# Designing a minibinder against an ArsR-family regulator

The target is an ArsR-family transcriptional regulator from Caenispirillum bisanense.

Target sequence: MSMTGDPQTQVMADRLAALGHPTRITIVEHLAHCPEGLAVTALQEALGIPLSTLSHHLVKLVHCGIVSQHRNGRTLLCRVEAGVLADVSSRLSPAARPPDGEA

The 88-residue binder starts as: MKLIEVLKKRLEEAAKSKDRKEKAKKIFIQQAKLWKAMDSEEDYSEEEMDEFDELQEKFFKLFASFMRENPGDDDKVFPEAEEEEKKQ

Computed backbone of the complex, before any changes:
Amino acid sequence: MSMTGDPQTQVMADRLAALGHPTRITIVEHLAHCPEGLAVTALQEALGIPLSTLSHHLVKLVHCGIVSQHRNGRTLLCRVEAGVLADVSSRLSPAARPPDGEA
Amino acid sequence: MKLIEVLKKRLEEAAKSKDRKEKAKKIFIQQAKLWKAMDSEEDYSEEEMDEFDELQEKFFKLFASFMRENPGDDDKVFPEAEEEEKKQ
């Protein structure tokens, strides 16, 4: 049964579910250190997992918007969407986000 | 047969698969092969790269359909498929 109710809550739930796996957290961490993005094969080398396993995790992250892919010439680069991560954090813990609008 | 034609055929096969594990295997293994081809040093034309882009979008749509049919446990259904192939 898919989650129902408020569309924003469903999007949040999907993103949290995608992050709720150690391999996907590791992927996001690697991509966060490379704002320009990483090719899928470079990410595979860093993780040391089968490419089809990486494919599964990346597709889930892309589907929910945490990771985006952009072609740079012939290379497909994966990047983390820092704004999406910030949005998840601020919705769940408003007091923890930077206090420029809140003291 | 050219790689792009092979991948198109595999997309059609994945779309028709009824077995949940077989469908997941086809989706993610072929998506991985597509990404490897796009990331390779092979000299594809701009038209061929456009075909790879279109094929990627079709795999993503098939993935979205798969997720609607198989919520929650796809991580457990898929991760061992490629490892099993390597063992055999």

The site spans a target helix carrying S55, H56, V59 and K60, strands carrying Q69, R71 and L76, and nearby residues including H21 and R24. Every structure and binding effect described here is computed rather than measured.

Each step mutates the parent sequence, meaning the best design so far, and only improvements are carried forward. Mutations always belong to the binder, and the residues they contact to the target.

## Step 1: F60M, F78I, E82M

Binder F60 rests against target V59 and V62, F78 meets S52 and H56, and E82 has no lasting partner. Modeling suggests that the variant retains its affinity, so the parent sequence stays. M60 adds H63 to the original contacts, while I78 loses S52 and M82 picks it up, perhaps an even trade.

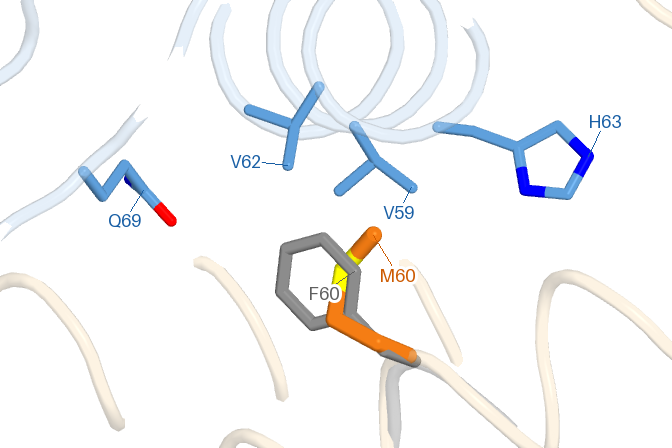
F60M is shown with the old side chain gray, the new one orange, and target V59, V62, H63 and Q69 blue. Only one of the repeated predictions is pictured each time, with dashes for its possible hydrogen bonds; the text goes by what most predictions agree on, which may be fewer bonds.

## Step 2: F28V, D75T

F28 lies against H56 and V59, with a backbone hydrogen bond to S55; D75 pairs with R24 and hydrogen-bonds to H56. Predicted affinity matches that of the parent sequence. V28 keeps the backbone bond, suggesting that the ring is dispensable. T75 only grazes H56, and the contacts do not explain why that is tolerated.

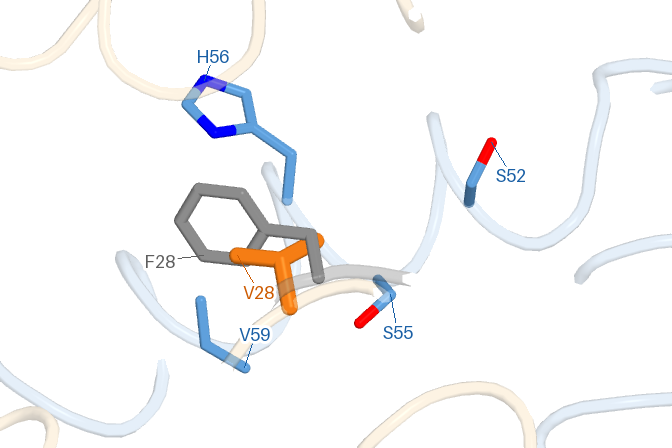
F28V beside target S52, S55, H56 and V59.

## Step 3: A24S, F28A, W35Y

A24 has no stable contact, F28 covers H56 and V59, and W35 sits among V40, S55, L58, V59, Q69 and L76. The binding prediction is a gain, and all three mutations are kept.

Y35 gives up V59 but hydrogen-bonds to Q69, A28 keeps the S55 backbone bond, and S24 brushes H56. Tyrosine's ring and hydroxyl plausibly suit this partly polar patch, though its contribution is not isolated.

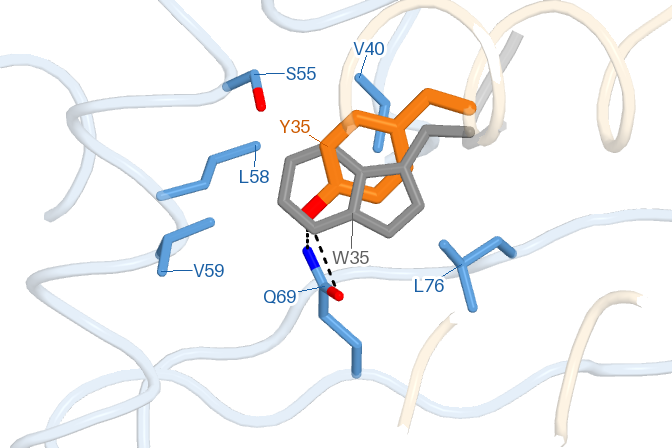
W35Y among target V40, S55, L58, V59, Q69 and L76.

## Step 4: A28Y, I29M, D53N

A28 contacts S55 and H56, I29 skims S52, and D53 forms a salt bridge with R71. This variant gives predicted parity and is set aside. Y28 reaches V59, M29 remains marginal, and N53 hydrogen-bonds to R71. Bulk at position 28 again seems optional.

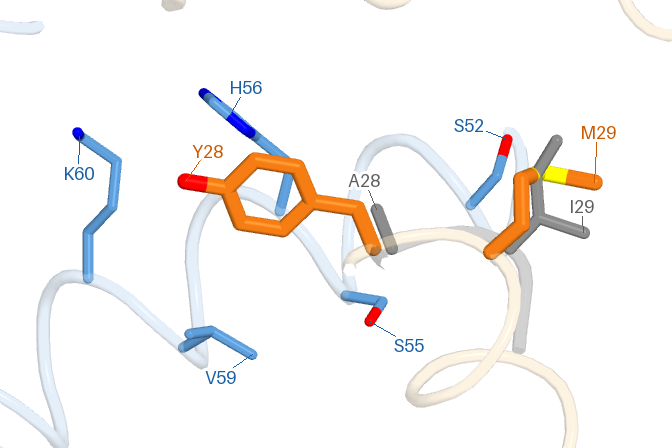
A28Y and I29M near target S52, S55, H56 and V59.

## Step 5: E22K, A32G

E22 makes no sustained contact, while A32 leans on L51 and S52. The modeled interface is likely better, and both mutations join the parent sequence. G32 makes a backbone hydrogen bond to S55, perhaps because removing a methyl group allows closer approach. K22 finds no partner, but an indirect contribution remains possible.

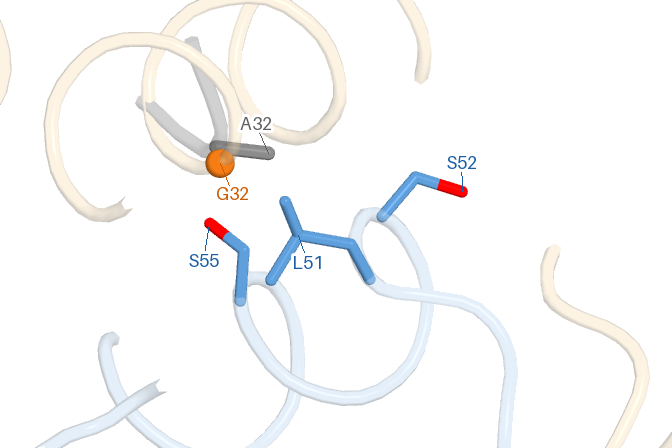
A32G beside target L51, S52 and S55.

## Step 6: Q56R

Q56, on the binder's third helix, hydrogen-bonds to Q69. Modeling suggests that the binder gains affinity with Q56R, which is carried forward. Arginine preserves the bond and lies against Q69 and L76, while binder F60 also reaches Q69. The longer side chain probably helps by combining a packing surface with a polar tip.

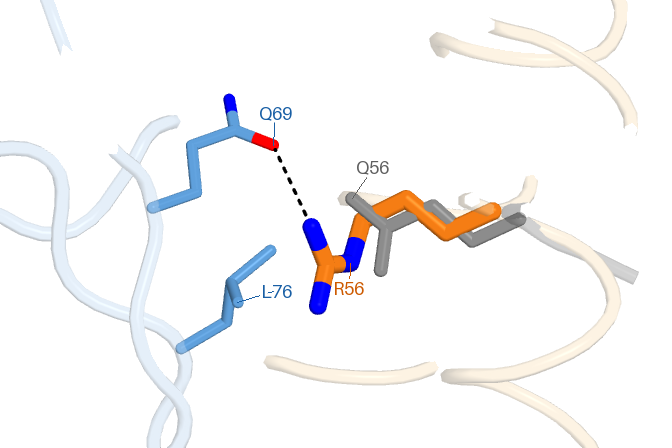
Q56R beside target Q69 and L76.

## Step 7: Q31L

Q31, on the second helix, only brushes S55 and V59. Predicted affinity is level with the parent sequence, which stands. Leucine makes the same faint contacts, apparently burying too little surface to matter.

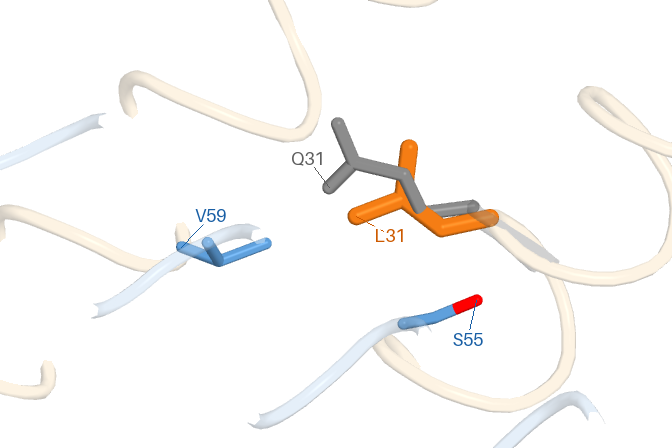
Q31L near target S55 and V59.

## Step 8: Y35S, D75N

Y35 nestles among V40, S55, Q69 and L76. D75 forms salt bridges with R24 and K60 and also engages H21 and H56. The prediction is a large loss of binding.

S35 retains only V40, N75 scarcely reaches R24, and binder P79 and E80 lose hydrogen bonds. Removing the ring and the charge probably weakens separate anchors, in unknown proportion.

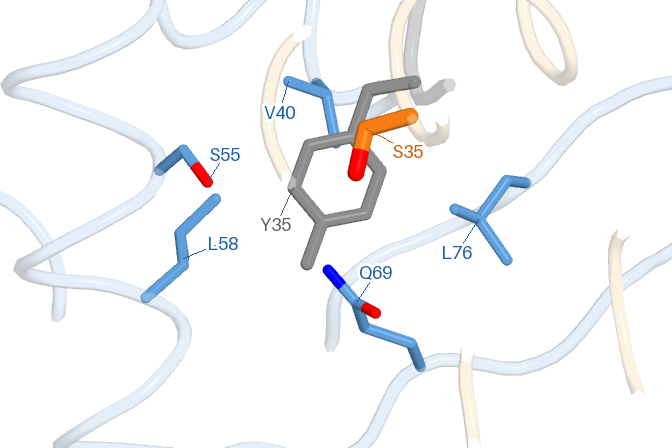
Y35S among target V40, S55, L58, Q69 and L76.

## Step 9: D74F

The loop residue D74 forms a salt bridge with K60. D74F leads to a predicted affinity loss. Phenylalanine lies against H56 and K60, but binder P79 and E80 lose their bonds to T53 and T23. Nonpolar contact seems a poor substitute for a charge pair that may position the loop.

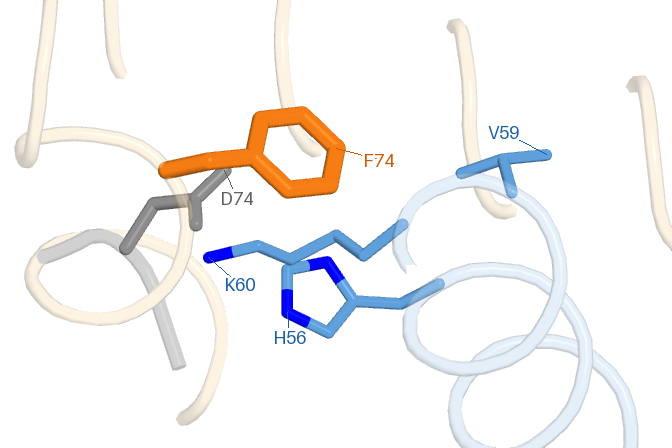
D74F beside target H56, V59 and K60.

## Step 10: G32K, D53L, F63D, P79S

G32 sits lightly against L51 and S55, D53 pairs with R71, F63 covers V59, K60 and H63, and P79 has a backbone bond to T53. The modeled interface is likely far worse. No reliable pose emerges, so new contacts are unknown. Crowding at position 32, a lost salt bridge and charge beside V59 are all possible causes.

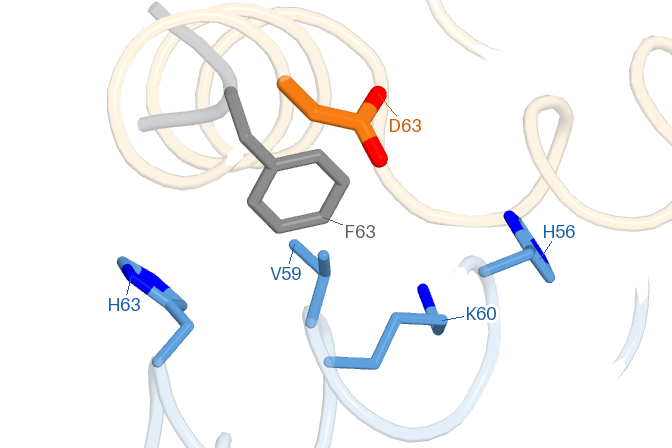
F63D with target H56, V59, K60 and H63.

## Step 11: Y44F, D74F

Y44 makes a backbone hydrogen bond to target R74, and binder D74 pairs with K60. Modeling suggests that the binder loses affinity. F44 preserves its bond, whereas F74 again trades the salt bridge for packing, making it the likelier cause.

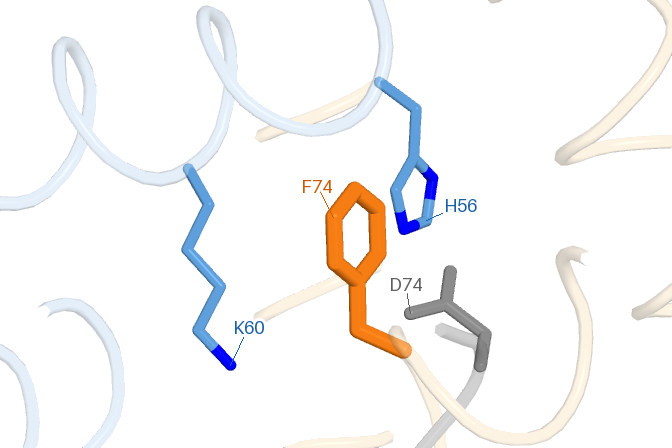
D74F against target H56 and K60.

## Step 12: I29L, R56I, A64Q

I29 and A64 graze S52 and H63 respectively, while R56 engages Q69 and L76. Predicted affinity falls relative to the parent sequence. L29 and Q64 make firmer contacts, but I56 loses Q69 and hardly reaches L76. Isoleucine is short and cannot replace arginine's hydrogen bond, which may outweigh the added packing.

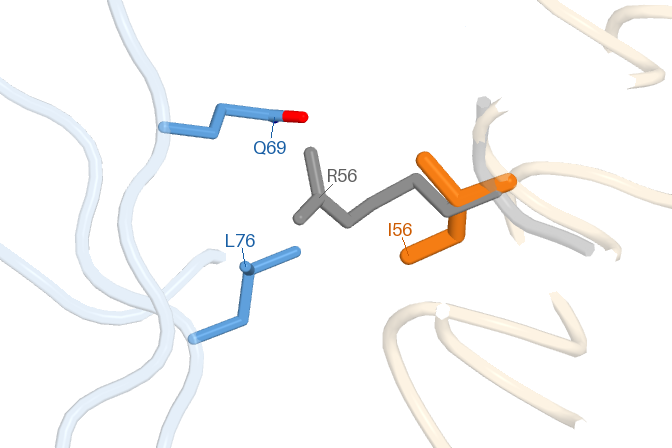
R56I beside target Q69 and L76.

## Step 13: I29E, E42D

I29 skims S52, and the loop residue E42 has a backbone bond to R74. The binding prediction is a loss. E29 settles against S52 and D42 keeps the bond, so the contacts offer no clear explanation.

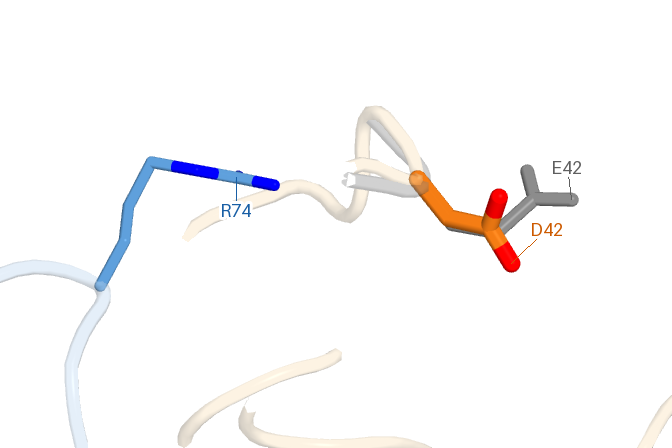
E42D beside target R74.

## Step 14: R56F, D74N, D75N, F78Y

R56 bonds to Q69, both aspartates pair with K60, D75 also pairs with R24, and F78 covers S52, T53 and H56. The variant brings a large predicted affinity loss and cannot be placed reliably on the target. Neutralizing the loop while removing arginine's hydrogen bond plausibly undermines both regions.

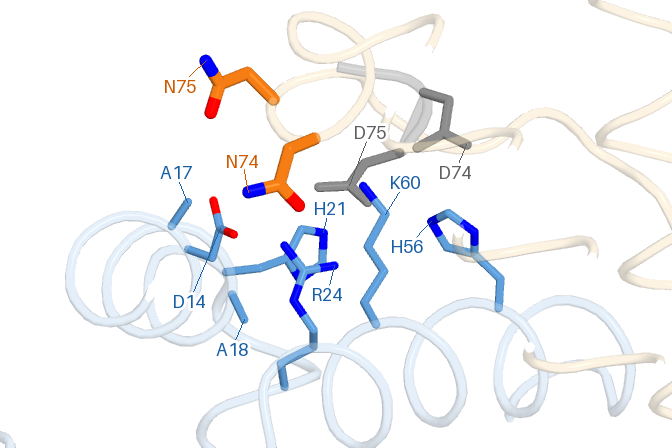
D75N and D74N, laid onto the earlier design's pose, near target H21, R24, H56 and K60.

## Step 15: Y35L, D75Q

Y35 contacts V40, S55 and L76 and bonds to Q69, while D75 bridges R24 and K60. The computed interface is likely far worse. L35 keeps only the nonpolar partners, Q75 exchanges its salt bridges for a hydrogen bond to H21, and binder R56 loses its Q69 bond. As in step 8, the missing ring, the missing charge or both could be responsible.

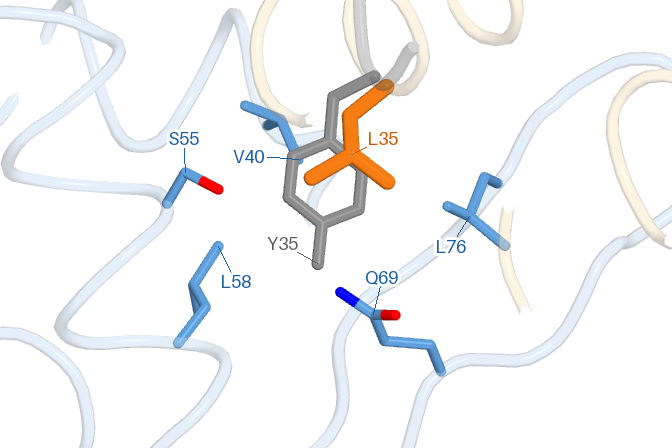
Y35L among target V40, S55, L58, Q69 and L76.

## Step 16: R20P, Q31L, K36A, E42Q

R20 has no regular partner, Q31 brushes S55 and V59, K36 rests on L51, and E42 has its backbone bond to R74. Modeling suggests a gain in affinity, and this variant becomes the parent sequence.

L31 now sits against V59, and binder D74 adds contact with H56. A36 and Q42 loosen their contacts, and P20 makes none. Since Q31L alone is neutral, the gain probably depends on at least one accompanying mutation.

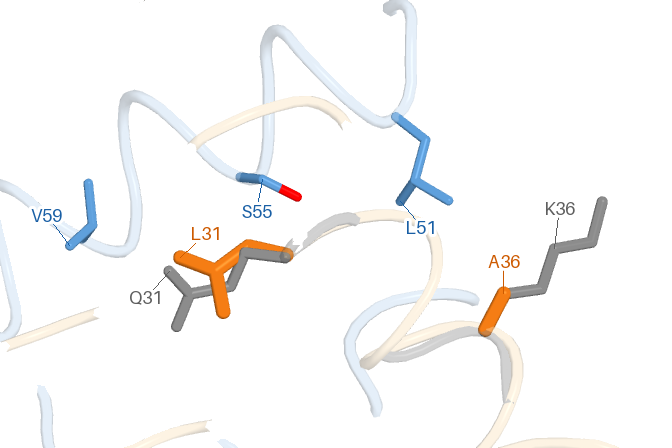
Q31L and K36A near target L51, S55 and V59.

## Step 17: D39A, M67I, V77L

D39 hydrogen-bonds to T41, M67 grazes H63, and V77 has no persistent contact. Predicted affinity matches that of the parent sequence, which is retained. Binder A39 loses the bond, I67 meets H63 more fully, and L77 stays unengaged. These small changes may cancel.

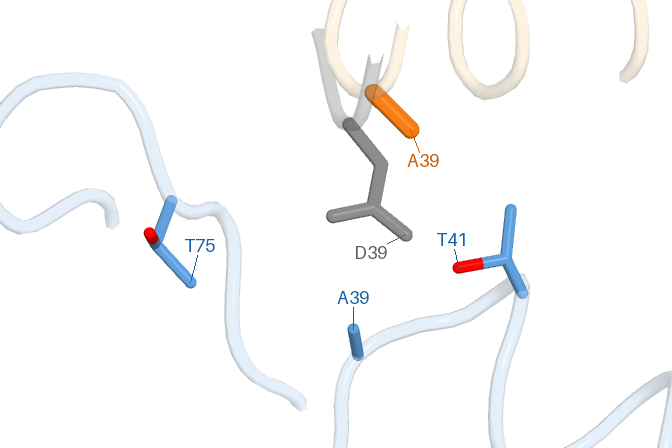
Binder mutation D39A near target A39, T41 and T75.

## Step 18: M67I, D74F

M67 lightly touches H63, while D74 contacts H56 and pairs with K60. The binding prediction is a loss. I67 remains marginal, F74 forfeits the salt bridge, and binder D75 and P79 lose hydrogen bonds. This fits the inference that D74 steadies its loop.

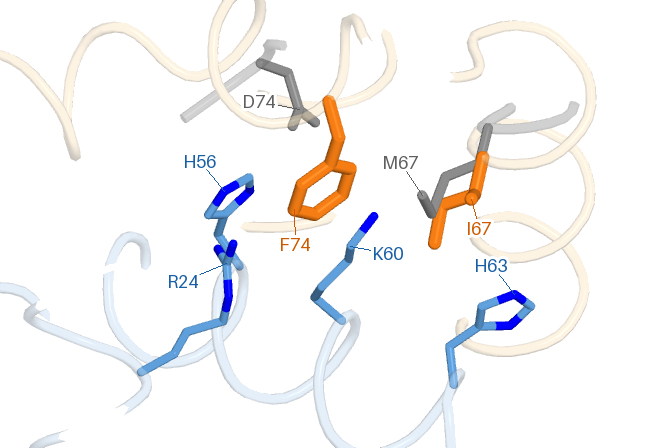
D74F and M67I near target R24, H56, K60 and H63.

## The resulting design

The best design comes from step 16 and is predicted to bind far better than the start. It carries R20P, E22K, A24S, F28A, Q31L, A32G, W35Y, K36A, E42Q and Q56R.

Final sequence: MKLIEVLKKRLEEAAKSKDPKKKSKKIAIQLGKLYAAMDSEQDYSEEEMDEFDELREKFFKLFASFMRENPGDDDKVFPEAEEEEKKQ

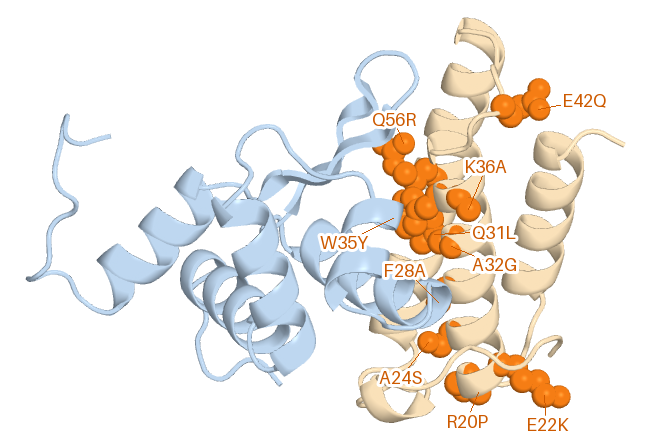
The final complex, with the target pale blue, the binder pale orange, and side chains that differ from the start as orange spheres.

## What this target wants

The predictions favor acidic side chains facing the target's basic residues. Binder D74 and D75 pair with target K60, and D75 also with R24. In the final model, binder E46, D50 and D53 pair with target R71, and binder D43 with target R74.

Around target Q69 and L76, they favor side chains that both pack and hydrogen-bond: tyrosine at binder position 35 and arginine at 56, the only gain traced to a single mutation. Along the target helix, binder L31, F60 and F63 provide nonpolar cover for V59, and the small G32 sits by S55. Binder position 28 tolerates varied sizes.

The predictions argue against phenylalanine at binder position 74. They also disfavor nonpolar replacements at 56, and removing the ring at 35 together with the charge at 75. These last warnings rest on combined mutations, and D75T is tolerated in an early variant, so that charge alone is not shown to be essential.